User: The target is the ThiamineS protein from Leptonema illini, and the binder is a nanobody, numbered sequentially along its chain.
Target sequence: MALSIRAYGPLRQHMPQRFAFESDGIENGRMLLASLSELYPTAASLLKSCRVAAGDVILDPESALGEGEVSLLPPSSGG
Starting nanobody sequence: DVQLVESGGGLVQPGGSLRLSCAASESFFSAKNMAWYRQGPGEQRELVAVIMNSGNKVYADSVKGRFTISRDNAKNMVYLLMSNLRPEDTAVYYCNRYRGGPWGQGTQVTVSS

Computed backbone of the complex, before any changes:
């Protein structure tokens, strides 16, 4: 699969705002976030609470990822 | 003691292609996430692409769709296939472990008409 990742909010302090991700073995948002946590360890706690969206649809963690653009949506924090 | 050697750079015209190679020792390479970086004149070294031990790949937005990273674990090799090259791709290209060091000499890529 080939994804264009957009990172929002505080994630931009830990990773590029936009980058490409390609994988044969990642099928869903949970697996994507786990892989990104290895690559960007300083974002690991934020990534644990992130949701993955395709267009206007927030995906369940086990829902299949298509190809194309996905957004990483960290929680809104009070602080 | 040399643990990695980059090669394959050169002078190409815009729109051209090059394939960079990185030969590493097994101890440097094995089970590691590997990456290509580049440093243009007067610039800081920047990440271009990562290939994880799992085979997952990450690309900087500036090179997506044009560059392909790959690895051959049996030969301890990492490659960067660069297509549709542009003058702004001009840099010394370095191979390393992701977030690692020390650095090799790099290989110069120059894109000029």
């Amino acid at each position: 699969m080939a994804l264009s990742i957009r990172a929002y909010g505080p994630l931009r302090q830990h990773m590029p705002q936009r980058f490409a991700f390609e994988s044969d073995g990642i099928e869903n948002g949970r697996m994507l976030l786990a892989s990104l946590s290895e690559l960007y360890p300083t974002a690991a706690s934020l990534l644990k609470s992130c949701r993955v969206a395709a267009g206007d649809v927030i995906l369940d963690p086990e829902s299949a990822l298509g190809e194309g653009e996905v957004s990483l949506l960290p929680p809104s924090s009070g602080g | 003691d040399v643990q990695l050697v980059e090669s394959g750079g050169g002078l190409v015209q815009p729109g051209g292609s090059l394939r960079l190679s990185c030969a590493a020792s097994e101890s440097f390479f094995s089970a590691k996430n590997m990456a290509w970086y580049r440093q243009g004149p007067g610039e800081q070294r920047e990440l271009v692409a990562v290939i994880m031990n799992s085979g997952n790949k990450v690309y900087a937005d500036s090179v997506k769709g044009r560059f392909t990273i790959s690895r051959d674990n049996a030969k301890n090799m990492v490659y960067l296939l660069m297509s549709n090259l542009r003058p702004e791709d001009t840099a010394v290209y370095y191979c390393n472990r992701y977030r690692g060091g020390p650095w090799g000499q790099g290989t110069q890529v120059t894109v000029s008409s």
Structures and binding effects alike are calculated here, so "better" or "worse" always means predicted, never measured. Take the mutant with arginine in place of Tyr59. What did the tyrosine do, and how does the edit fare?

Expert: Tyr59 is in the second CDR loop. Its backbone hydrogen-bonds to the backbone of the target's Ala20, and its side chain lies against the target's Ala20 and Glu22, on a strand. The mutant is a far poorer predicted binder, so the starting design remains the best. Arg59 keeps the backbone bond and forms a salt bridge with Glu22, and the binder's Lys57 now also touches Glu22. The likely reason is that the lost contact of the aromatic ring costs more than the new charge pairing returns.

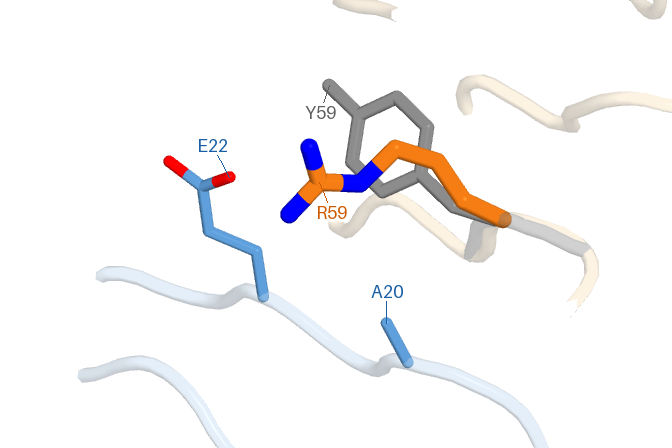
Arginine in place of Tyr59, near the target's Ala20 and Glu22, with the old side chain gray, the new one orange and the target's residues blue. In every panel, a dashed line is a polar contact in that particular model; the text goes by what most predictions agree on, which may be fewer bonds.

User: Next, three edits together on the starting design: valine in place of Lys57, histidine in place of Tyr59 and lysine in place of Arg99.

Expert: Lys57 shares a backbone-to-backbone hydrogen bond with the target's Glu22, Tyr59 makes the contacts just described, and the side chain of Arg99, in the third CDR loop, hydrogen-bonds to the backbone of the target's Leu39. Predicted binding is much weaker with all three replaced, and the edits are dropped. The model gives no trustworthy placement for this mutant, so its new contacts can't be read. Valine does remove a positive charge near Glu22, which may hurt, but the result can't be divided among the three.

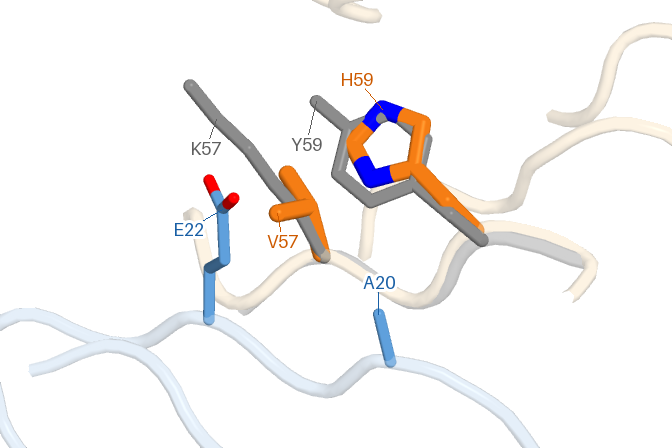
Histidine in place of Tyr59 and valine in place of Lys57, laid onto the earlier design's pose, with the target's Ala20 and Glu22.

User: What about phenylalanine in place of Val58, alone?

Expert: Val58, also in the second CDR loop, nestles against three greasy target residues: Phe19 and Phe21 on a strand and Leu39 on a helix. The calculation strongly disfavors the edit, and Val58 stays. The mutant's predicted position at the target is too uncertain to yield contacts. Phenylalanine is just as greasy but much larger, so the probable problem is room rather than polarity.

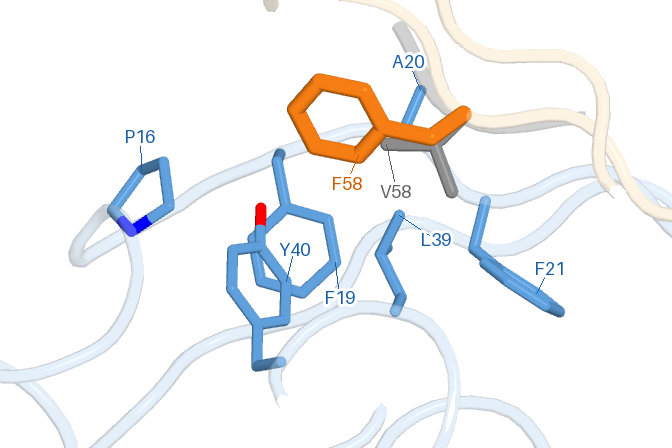
Phenylalanine in place of Val58, with the target's Phe19, Phe21 and Leu39 among the residues drawn.

User: And asparagine in place of Met52?

Expert: Met52, in the same loop, rests against the target's Glu38, on the helix. With asparagine there, the mutant scores far below the best design so far, which is still the starting one. No dependable new contacts come out of the model. Asparagine is shorter and more polar than methionine, so it probably can't replace the contact that the long, flexible side chain provides.

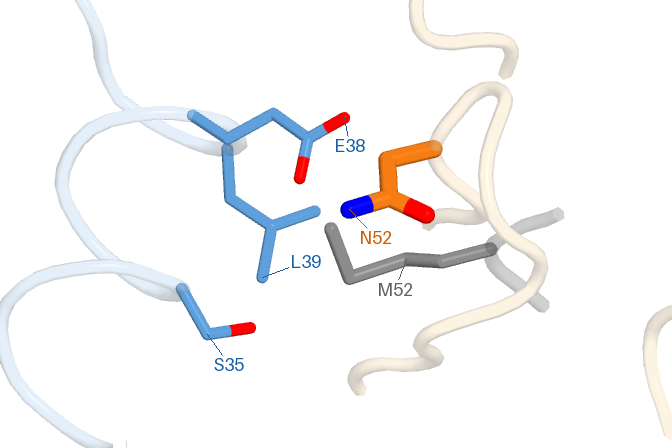
Asparagine in place of Met52, with the target's Ser35, Glu38 and Leu39.

User: Now tyrosine in place of Asn56.

Expert: Asn56 does two jobs: it hydrogen-bonds to the target's Ser23 and Ser35, and it sits against the target's Phe21. The mutant proves a far poorer predicted binder, and the asparagine is kept. Where Tyr56 would settle is unclear from the prediction. Tyrosine can also hydrogen-bond, but it is far bulkier, and a small polar side chain seems to suit this spot between two serines better.

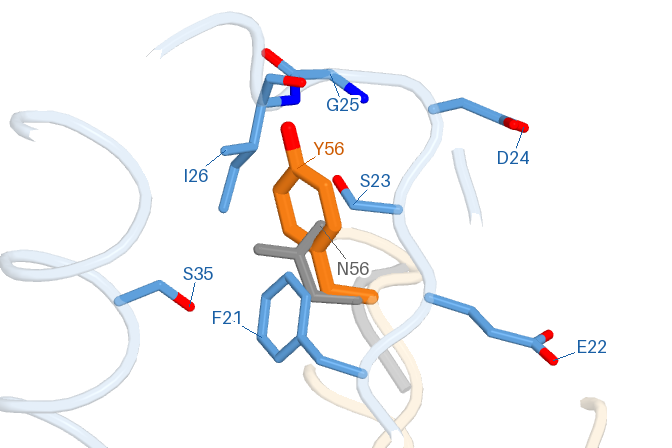
Tyrosine in place of Asn56, laid onto the earlier design's pose, with the target's Phe21, Ser23 and Ser35 among the residues drawn.

User: Back to Val58, this time with lysine in its place.

Expert: The valine's neighbors are the target's Phe19, Phe21 and Leu39, as before. Predicted binding is again much weaker, and Val58 stays. The model can't place this mutant reliably either. Lysine is longer than valine and carries a charge, which is likely to be costly among greasy neighbors that offer it no partner.

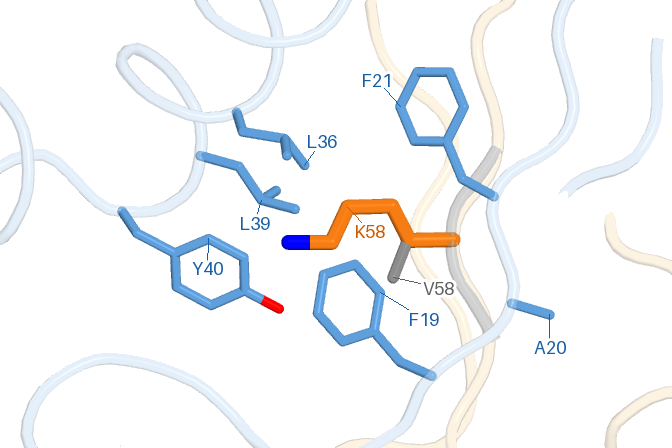
Lysine in place of Val58, laid onto the earlier design's pose, with the target's Phe19, Phe21 and Leu39 among the residues drawn.

User: Consider another triple on the same design: glutamate in place of Val50, threonine in place of Val58 and phenylalanine in place of Tyr59.

Expert: Val50 has only a marginal contact with the target's Leu39. Val58 fills the greasy spot by Phe19, Phe21 and Leu39, and Tyr59 covers the target's Ala20 and Glu22. This mutant scores far below the best design so far, and nothing is carried forward. Its contacts remain unresolved. Two of the edits bring polarity or charge close to greasy target residues, a plausible cost, but no single edit can be blamed.

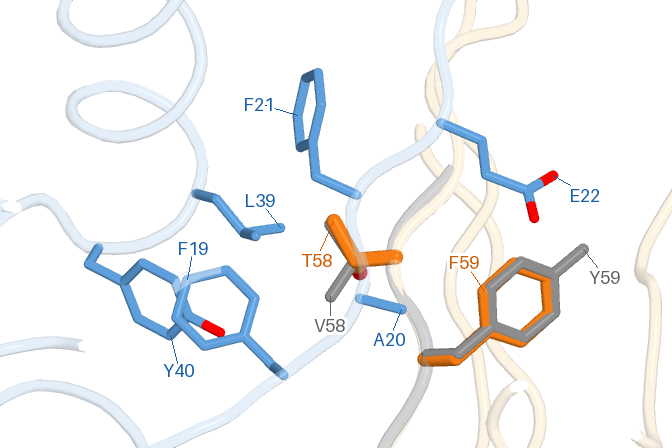
Threonine in place of Val58 and phenylalanine in place of Tyr59, laid onto the earlier design's pose, with the target's Phe19, Ala20, Phe21, Glu22 and Leu39 among the residues drawn.

User: Then glutamine in place of Asn56, asparagine in place of Tyr59 and serine in place of Tyr98, all at once.

Expert: Asn56 bonds to the target's two serines, and Tyr59 covers Ala20 and Glu22. Tyr98, in the third CDR loop, lies against the target's Leu39 and hydrogen-bonds to its backbone through its side chain. The calculation heavily disfavors the combination, so all three original residues remain. No reliable arrangement emerges for the new side chains. Losing two aromatic rings at once probably strips away much of the contact surface, though the share of each edit is unknown.

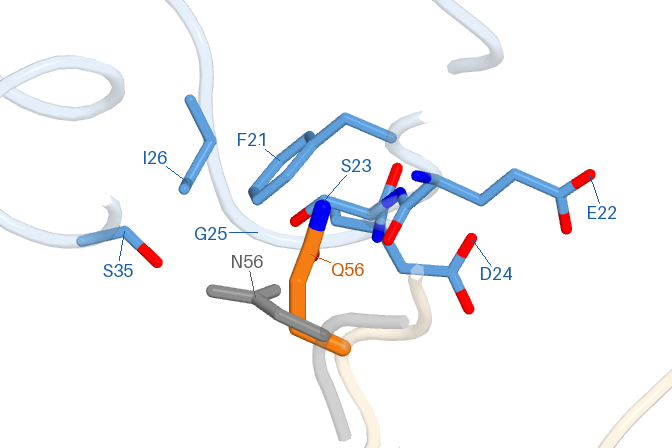
Glutamine in place of Asn56, laid onto the earlier design's pose, with the target's Phe21, Ser23 and Ser35 among the residues drawn.

User: What happens with glutamate in place of Arg99, on its own?

Expert: Arg99's side chain hydrogen-bonds to the backbone of the target's Leu39, so the edit swaps a positive charge for a negative one and puts that bond at risk. The mutant is a better predicted binder, and Glu99 is carried forward. The old bond is indeed gone, and Glu99 makes no lasting contact with the target. The contacts therefore don't explain the gain.

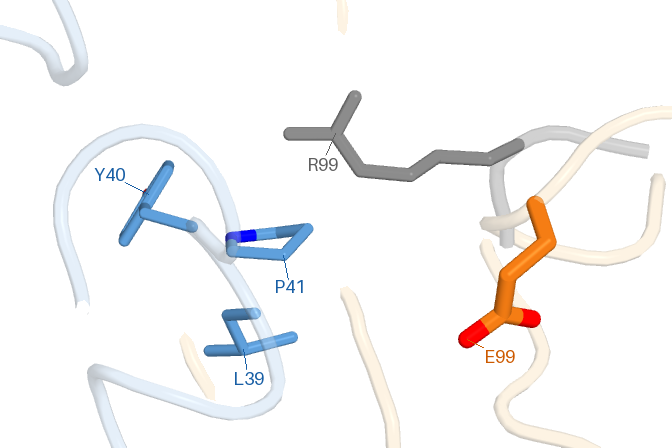
Glutamate in place of Arg99, with the target's Leu39, Tyr40 and Pro41.

User: With Glu99 in place, try alanine in place of Tyr98.

Expert: Tyr98 still lies against the target's Leu39 and bonds to its backbone. Predicted binding is weaker with alanine, plainly so though not drastically, and Tyr98 stays. Ala98 has only a faint contact with Leu39, and a hydrogen bond from the binder's Asn33 to the target's Glu38 disappears too. The simplest reading is that alanine is too small to replace the ring's contact.

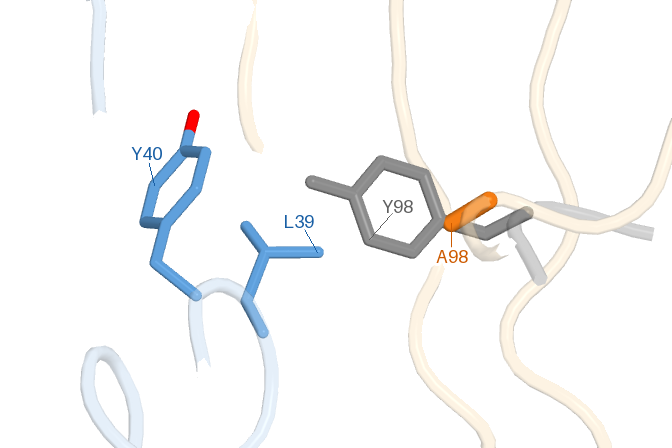
Alanine in place of Tyr98, with the target's Leu39 and Tyr40.

User: Does asparagine in place of Met52 look any different now that Glu99 is there?

Expert: In this design Met52 touches the target's Leu39 as well as Glu38. The edit still gives a far poorer predicted binder, so the methionine is kept on the new background too. Once more the model offers no firm contacts for Asn52. The earlier inference still fits: a short polar side chain is a weak substitute for methionine's greasy reach.

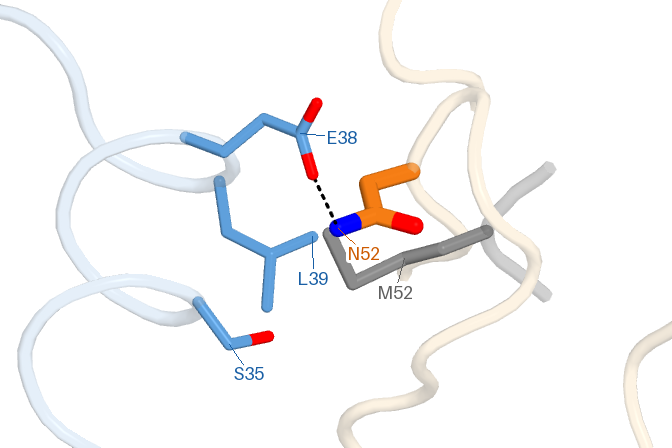
Asparagine in place of Met52 in the design carrying Glu99, with the target's Ser35, Glu38 and Leu39.

User: Another triple: leucine in place of Asn33, phenylalanine in place of Tyr59 and phenylalanine in place of Tyr98.

Expert: Asn33, in the first CDR loop, hydrogen-bonds to the target's Glu38. Tyr59 covers Ala20 and Glu22, and Tyr98 holds Leu39 by contact and by a hydrogen bond. The mutant scores far below the best design so far, and none of the edits is adopted. Its binding arrangement is left unsettled. Each edit removes a polar group, which may matter, but the three can't be separated.

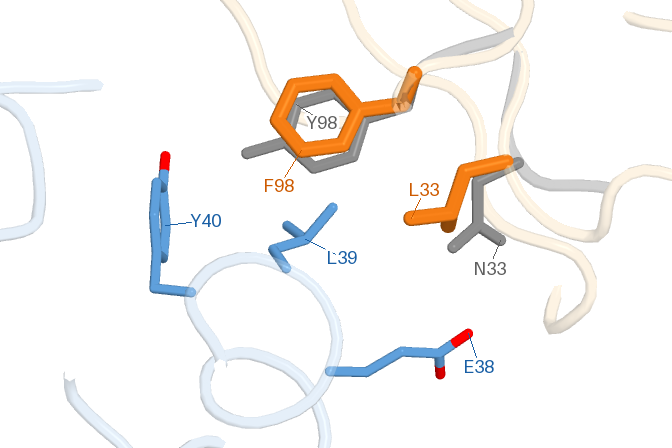
Phenylalanine in place of Tyr98 and leucine in place of Asn33, laid onto the earlier design's pose, with the target's Glu38, Leu39 and Tyr40.

User: And asparagine in place of Lys32, leucine in place of Met52 and asparagine in place of Tyr98?

Expert: Lys32 has no stable contact with the target. Met52 touches Glu38 and Leu39, and Tyr98 touches and bonds to Leu39. Predicted binding is much weaker, and the best design so far is unchanged. The new contacts can't be determined. Asn98 gives up an aromatic ring beside Leu39, which may be part of the cost, but Leu52 is untested alone.

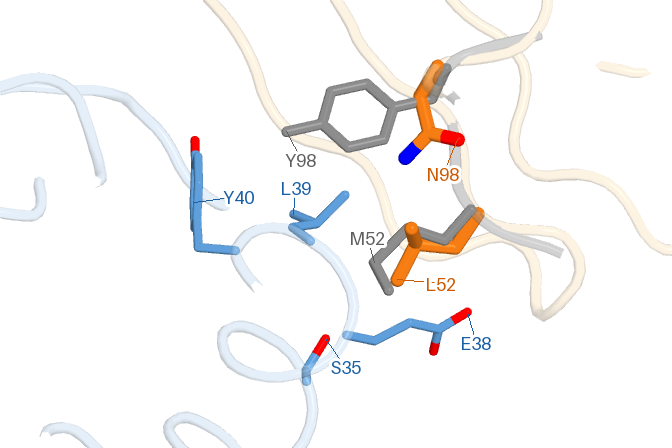
Asparagine in place of Tyr98 and leucine in place of Met52, laid onto the earlier design's pose, with the target's Ser35, Glu38, Leu39 and Tyr40.

User: Now isoleucine in place of Phe28, arginine in place of Lys57 and phenylalanine in place of Tyr98.

Expert: Phe28, in the first CDR loop, has no stable contact with the target. Lys57 contributes its backbone bond to Glu22, and Tyr98 its contact and bond at Leu39. This mutant is favored by the calculation, and all three edits are carried forward. Arg57 keeps the backbone bond and adds a salt bridge and side-chain contact with Glu22. Phe98 loses the hydrogen bond but touches both Leu39 and Tyr40, while Ile28 still touches nothing lasting. Asn33's bond to Glu38 is lost, evidently without spoiling the result. The new charge pairing is a plausible contributor, though no edit is isolated.

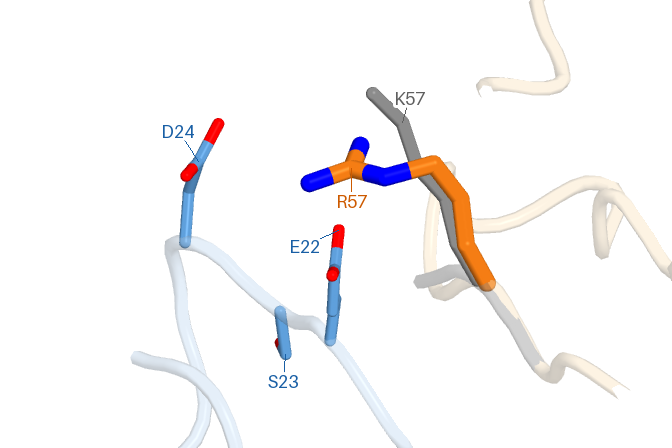
Arginine in place of Lys57, with the target's Glu22, Ser23 and Asp24.

User: On that design, put histidine in place of Asn56, leucine in place of Tyr59 and tyrosine back in place of Phe98.

Expert: Asn56 bonds to Ser23 and Ser35, Tyr59 covers Ala20 and Glu22, and Phe98 sits against Leu39 and Tyr40. The combination is a far poorer predicted binder, so it is set aside. No new contacts can be trusted. Since tyrosine at 98 served in earlier designs, the bulkier His56 or the ring-less Leu59 seems likelier to be at fault, but that is only an inference.

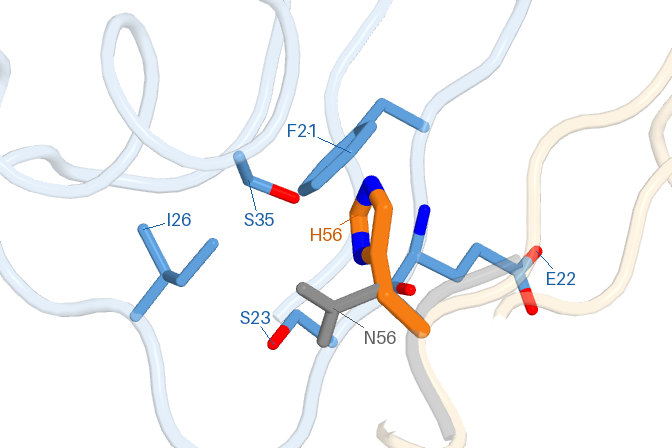
Histidine in place of Asn56, laid onto the earlier design's pose, with the target's Phe21, Ser23 and Ser35 among the residues drawn.

User: How about arginine in place of Met52, lysine back in place of Arg57 and lysine in place of Gly101?

Expert: Met52 touches Glu38 and Leu39, Arg57 pairs with Glu22, and Gly101, in the third CDR loop, has no stable contact. Predicted binding drops heavily, and the three residues stay as they were. The model doesn't settle how this mutant would sit. Arg52 could in principle pair with Glu38, yet any such benefit doesn't rescue the group; a bulky charge beside Leu39 may be unwelcome.

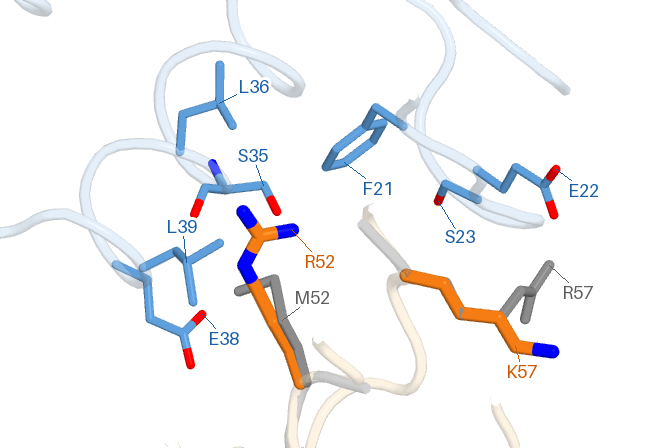
Arginine in place of Met52 and lysine in place of Arg57, laid onto the earlier design's pose, with the target's Glu22, Glu38 and Leu39 among the residues drawn.

User: Next, arginine in place of Asn56, methionine in place of Tyr59 and leucine in place of Phe98.

Expert: These are the residues that bond to the two serines, cover Ala20 and Glu22, and sit against Leu39 and Tyr40. The calculation strongly disfavors the mutant, and nothing changes in the best design so far. Its contacts are too uncertain to describe. Two aromatic rings are replaced by greasy but non-aromatic chains, and Arg56 is large and charged; any of these could contribute.

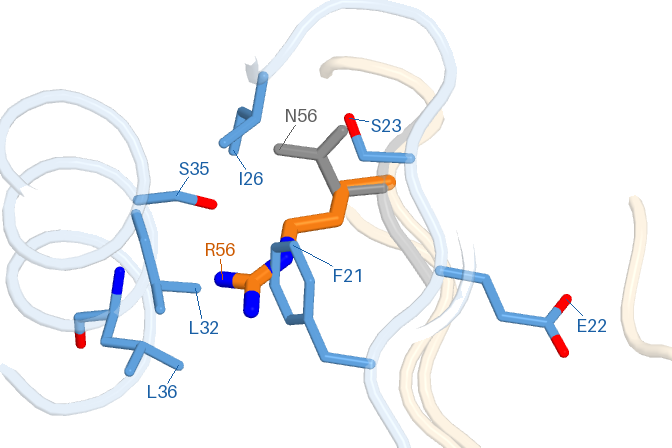
Arginine in place of Asn56, laid onto the earlier design's pose, with the target's Phe21, Ser23 and Ser35 among the residues drawn.

User: Proline in place of Val50, leucine in place of Asn56 and tyrosine in place of Arg57?

Expert: Val50 only grazes Leu39, whereas Asn56 bonds to Ser23 and Ser35 and Arg57 forms the salt bridge with Glu22. The mutant scores far below the best design so far and is not kept. Again, no believable set of contacts results. Leu56 can't make side-chain hydrogen bonds and Tyr57 can't supply the positive charge, so lost polar partnerships are a reasonable suspicion, with Pro50 a further unknown.

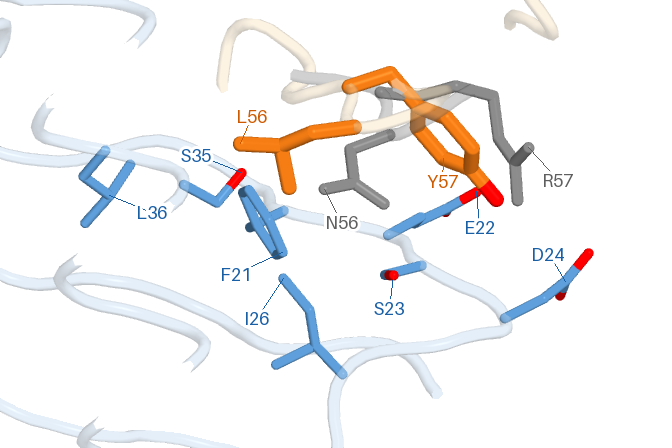
Leucine in place of Asn56 and tyrosine in place of Arg57, laid onto the earlier design's pose, with the target's Phe21, Glu22, Ser23 and Ser35 among the residues drawn.

User: And glutamate in place of Met52, alanine in place of Asn56 and serine in place of Arg57?

Expert: Met52 touches Glu38 and Leu39, Asn56 bonds to the serines, and Arg57 pairs with Glu22. This is a far poorer predicted binder, and the edits are rejected. The model leaves the new contacts undefined. Glu52 would put a negative charge near the target's own Glu38, a likely source of repulsion, but the other two losses are mixed in with it.

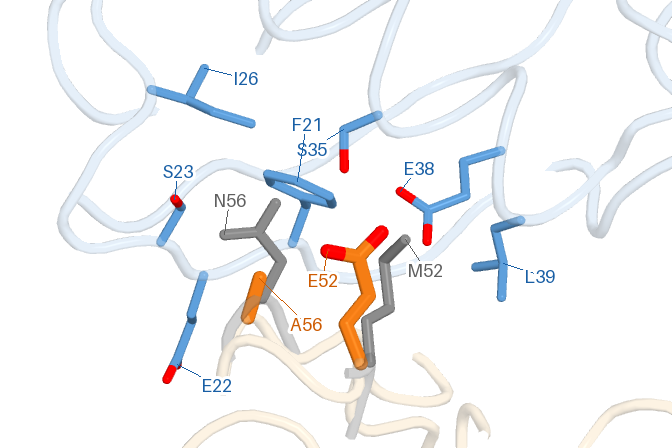
Glutamate in place of Met52 and alanine in place of Asn56, laid onto the earlier design's pose, with the target's Phe21, Ser23, Ser35, Glu38 and Leu39 among the residues drawn.

User: That completes the series. Which design comes out on top?

Expert: The one with Ile28, Arg57, Phe98 and Glu99. It is predicted to bind far better than the starting design.
Final nanobody sequence: DVQLVESGGGLVQPGGSLRLSCAASESIFSAKNMAWYRQGPGEQRELVAVIMNSGNRVYADSVKGRFTISRDNAKNMVYLLMSNLRPEDTAVYYCNRFEGGPWGQGTQVTVSS

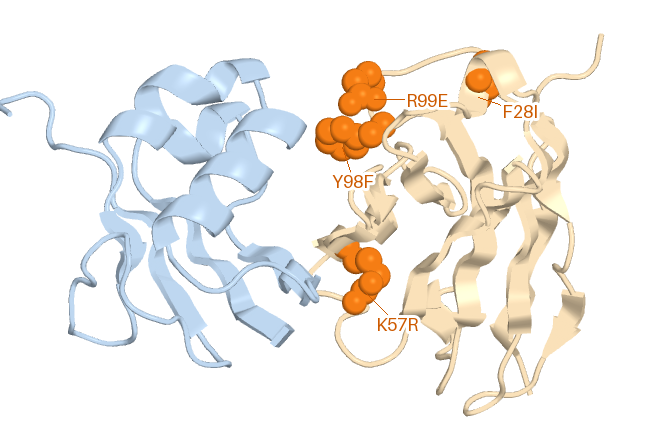
The whole final complex, with the target pale blue, the binder pale orange and the side chains that differ from the start shown as orange spheres.

User: So what does this target want from a binder?

Expert: The predictions favor a second CDR loop that lies along the target's strand from Phe19 to Ser23 and reaches its helix at Ser35, Glu38 and Leu39.

At 58 they favor a small, greasy side chain: valine holds, while phenylalanine and lysine each fail alone. At 59 they favor tyrosine. Arginine fails alone despite its salt bridge, and the other replacements fail only within groups, so their individual effects are unknown. At 56 a small side chain that can hydrogen-bond to the two serines looks best; tyrosine fails alone, and every other replacement was tried in company. At 52 methionine is favored, and asparagine fails on two backgrounds.

At 57 a positive charge facing Glu22 makes sense, and arginine arrived with a favored group, though its own share is unproven. At 98 an aromatic ring against Leu39 is favored over alanine; tyrosine and phenylalanine both appear in good designs. At 99 glutamate is favored over arginine for reasons the contacts don't show.

Asp61, touching the target's Arg18, and Lys64, bonding to Ser4 and touching Ala20, also support the final interface, but neither was varied. Asn33's bond to Glu38 appears dispensable, since the best design lacks it.

What to avoid, on these predictions, is bulk or charge at 58, bulk at 56, and giving up the ring at 59 for a salt bridge. A new charge pair doesn't necessarily repay lost contact.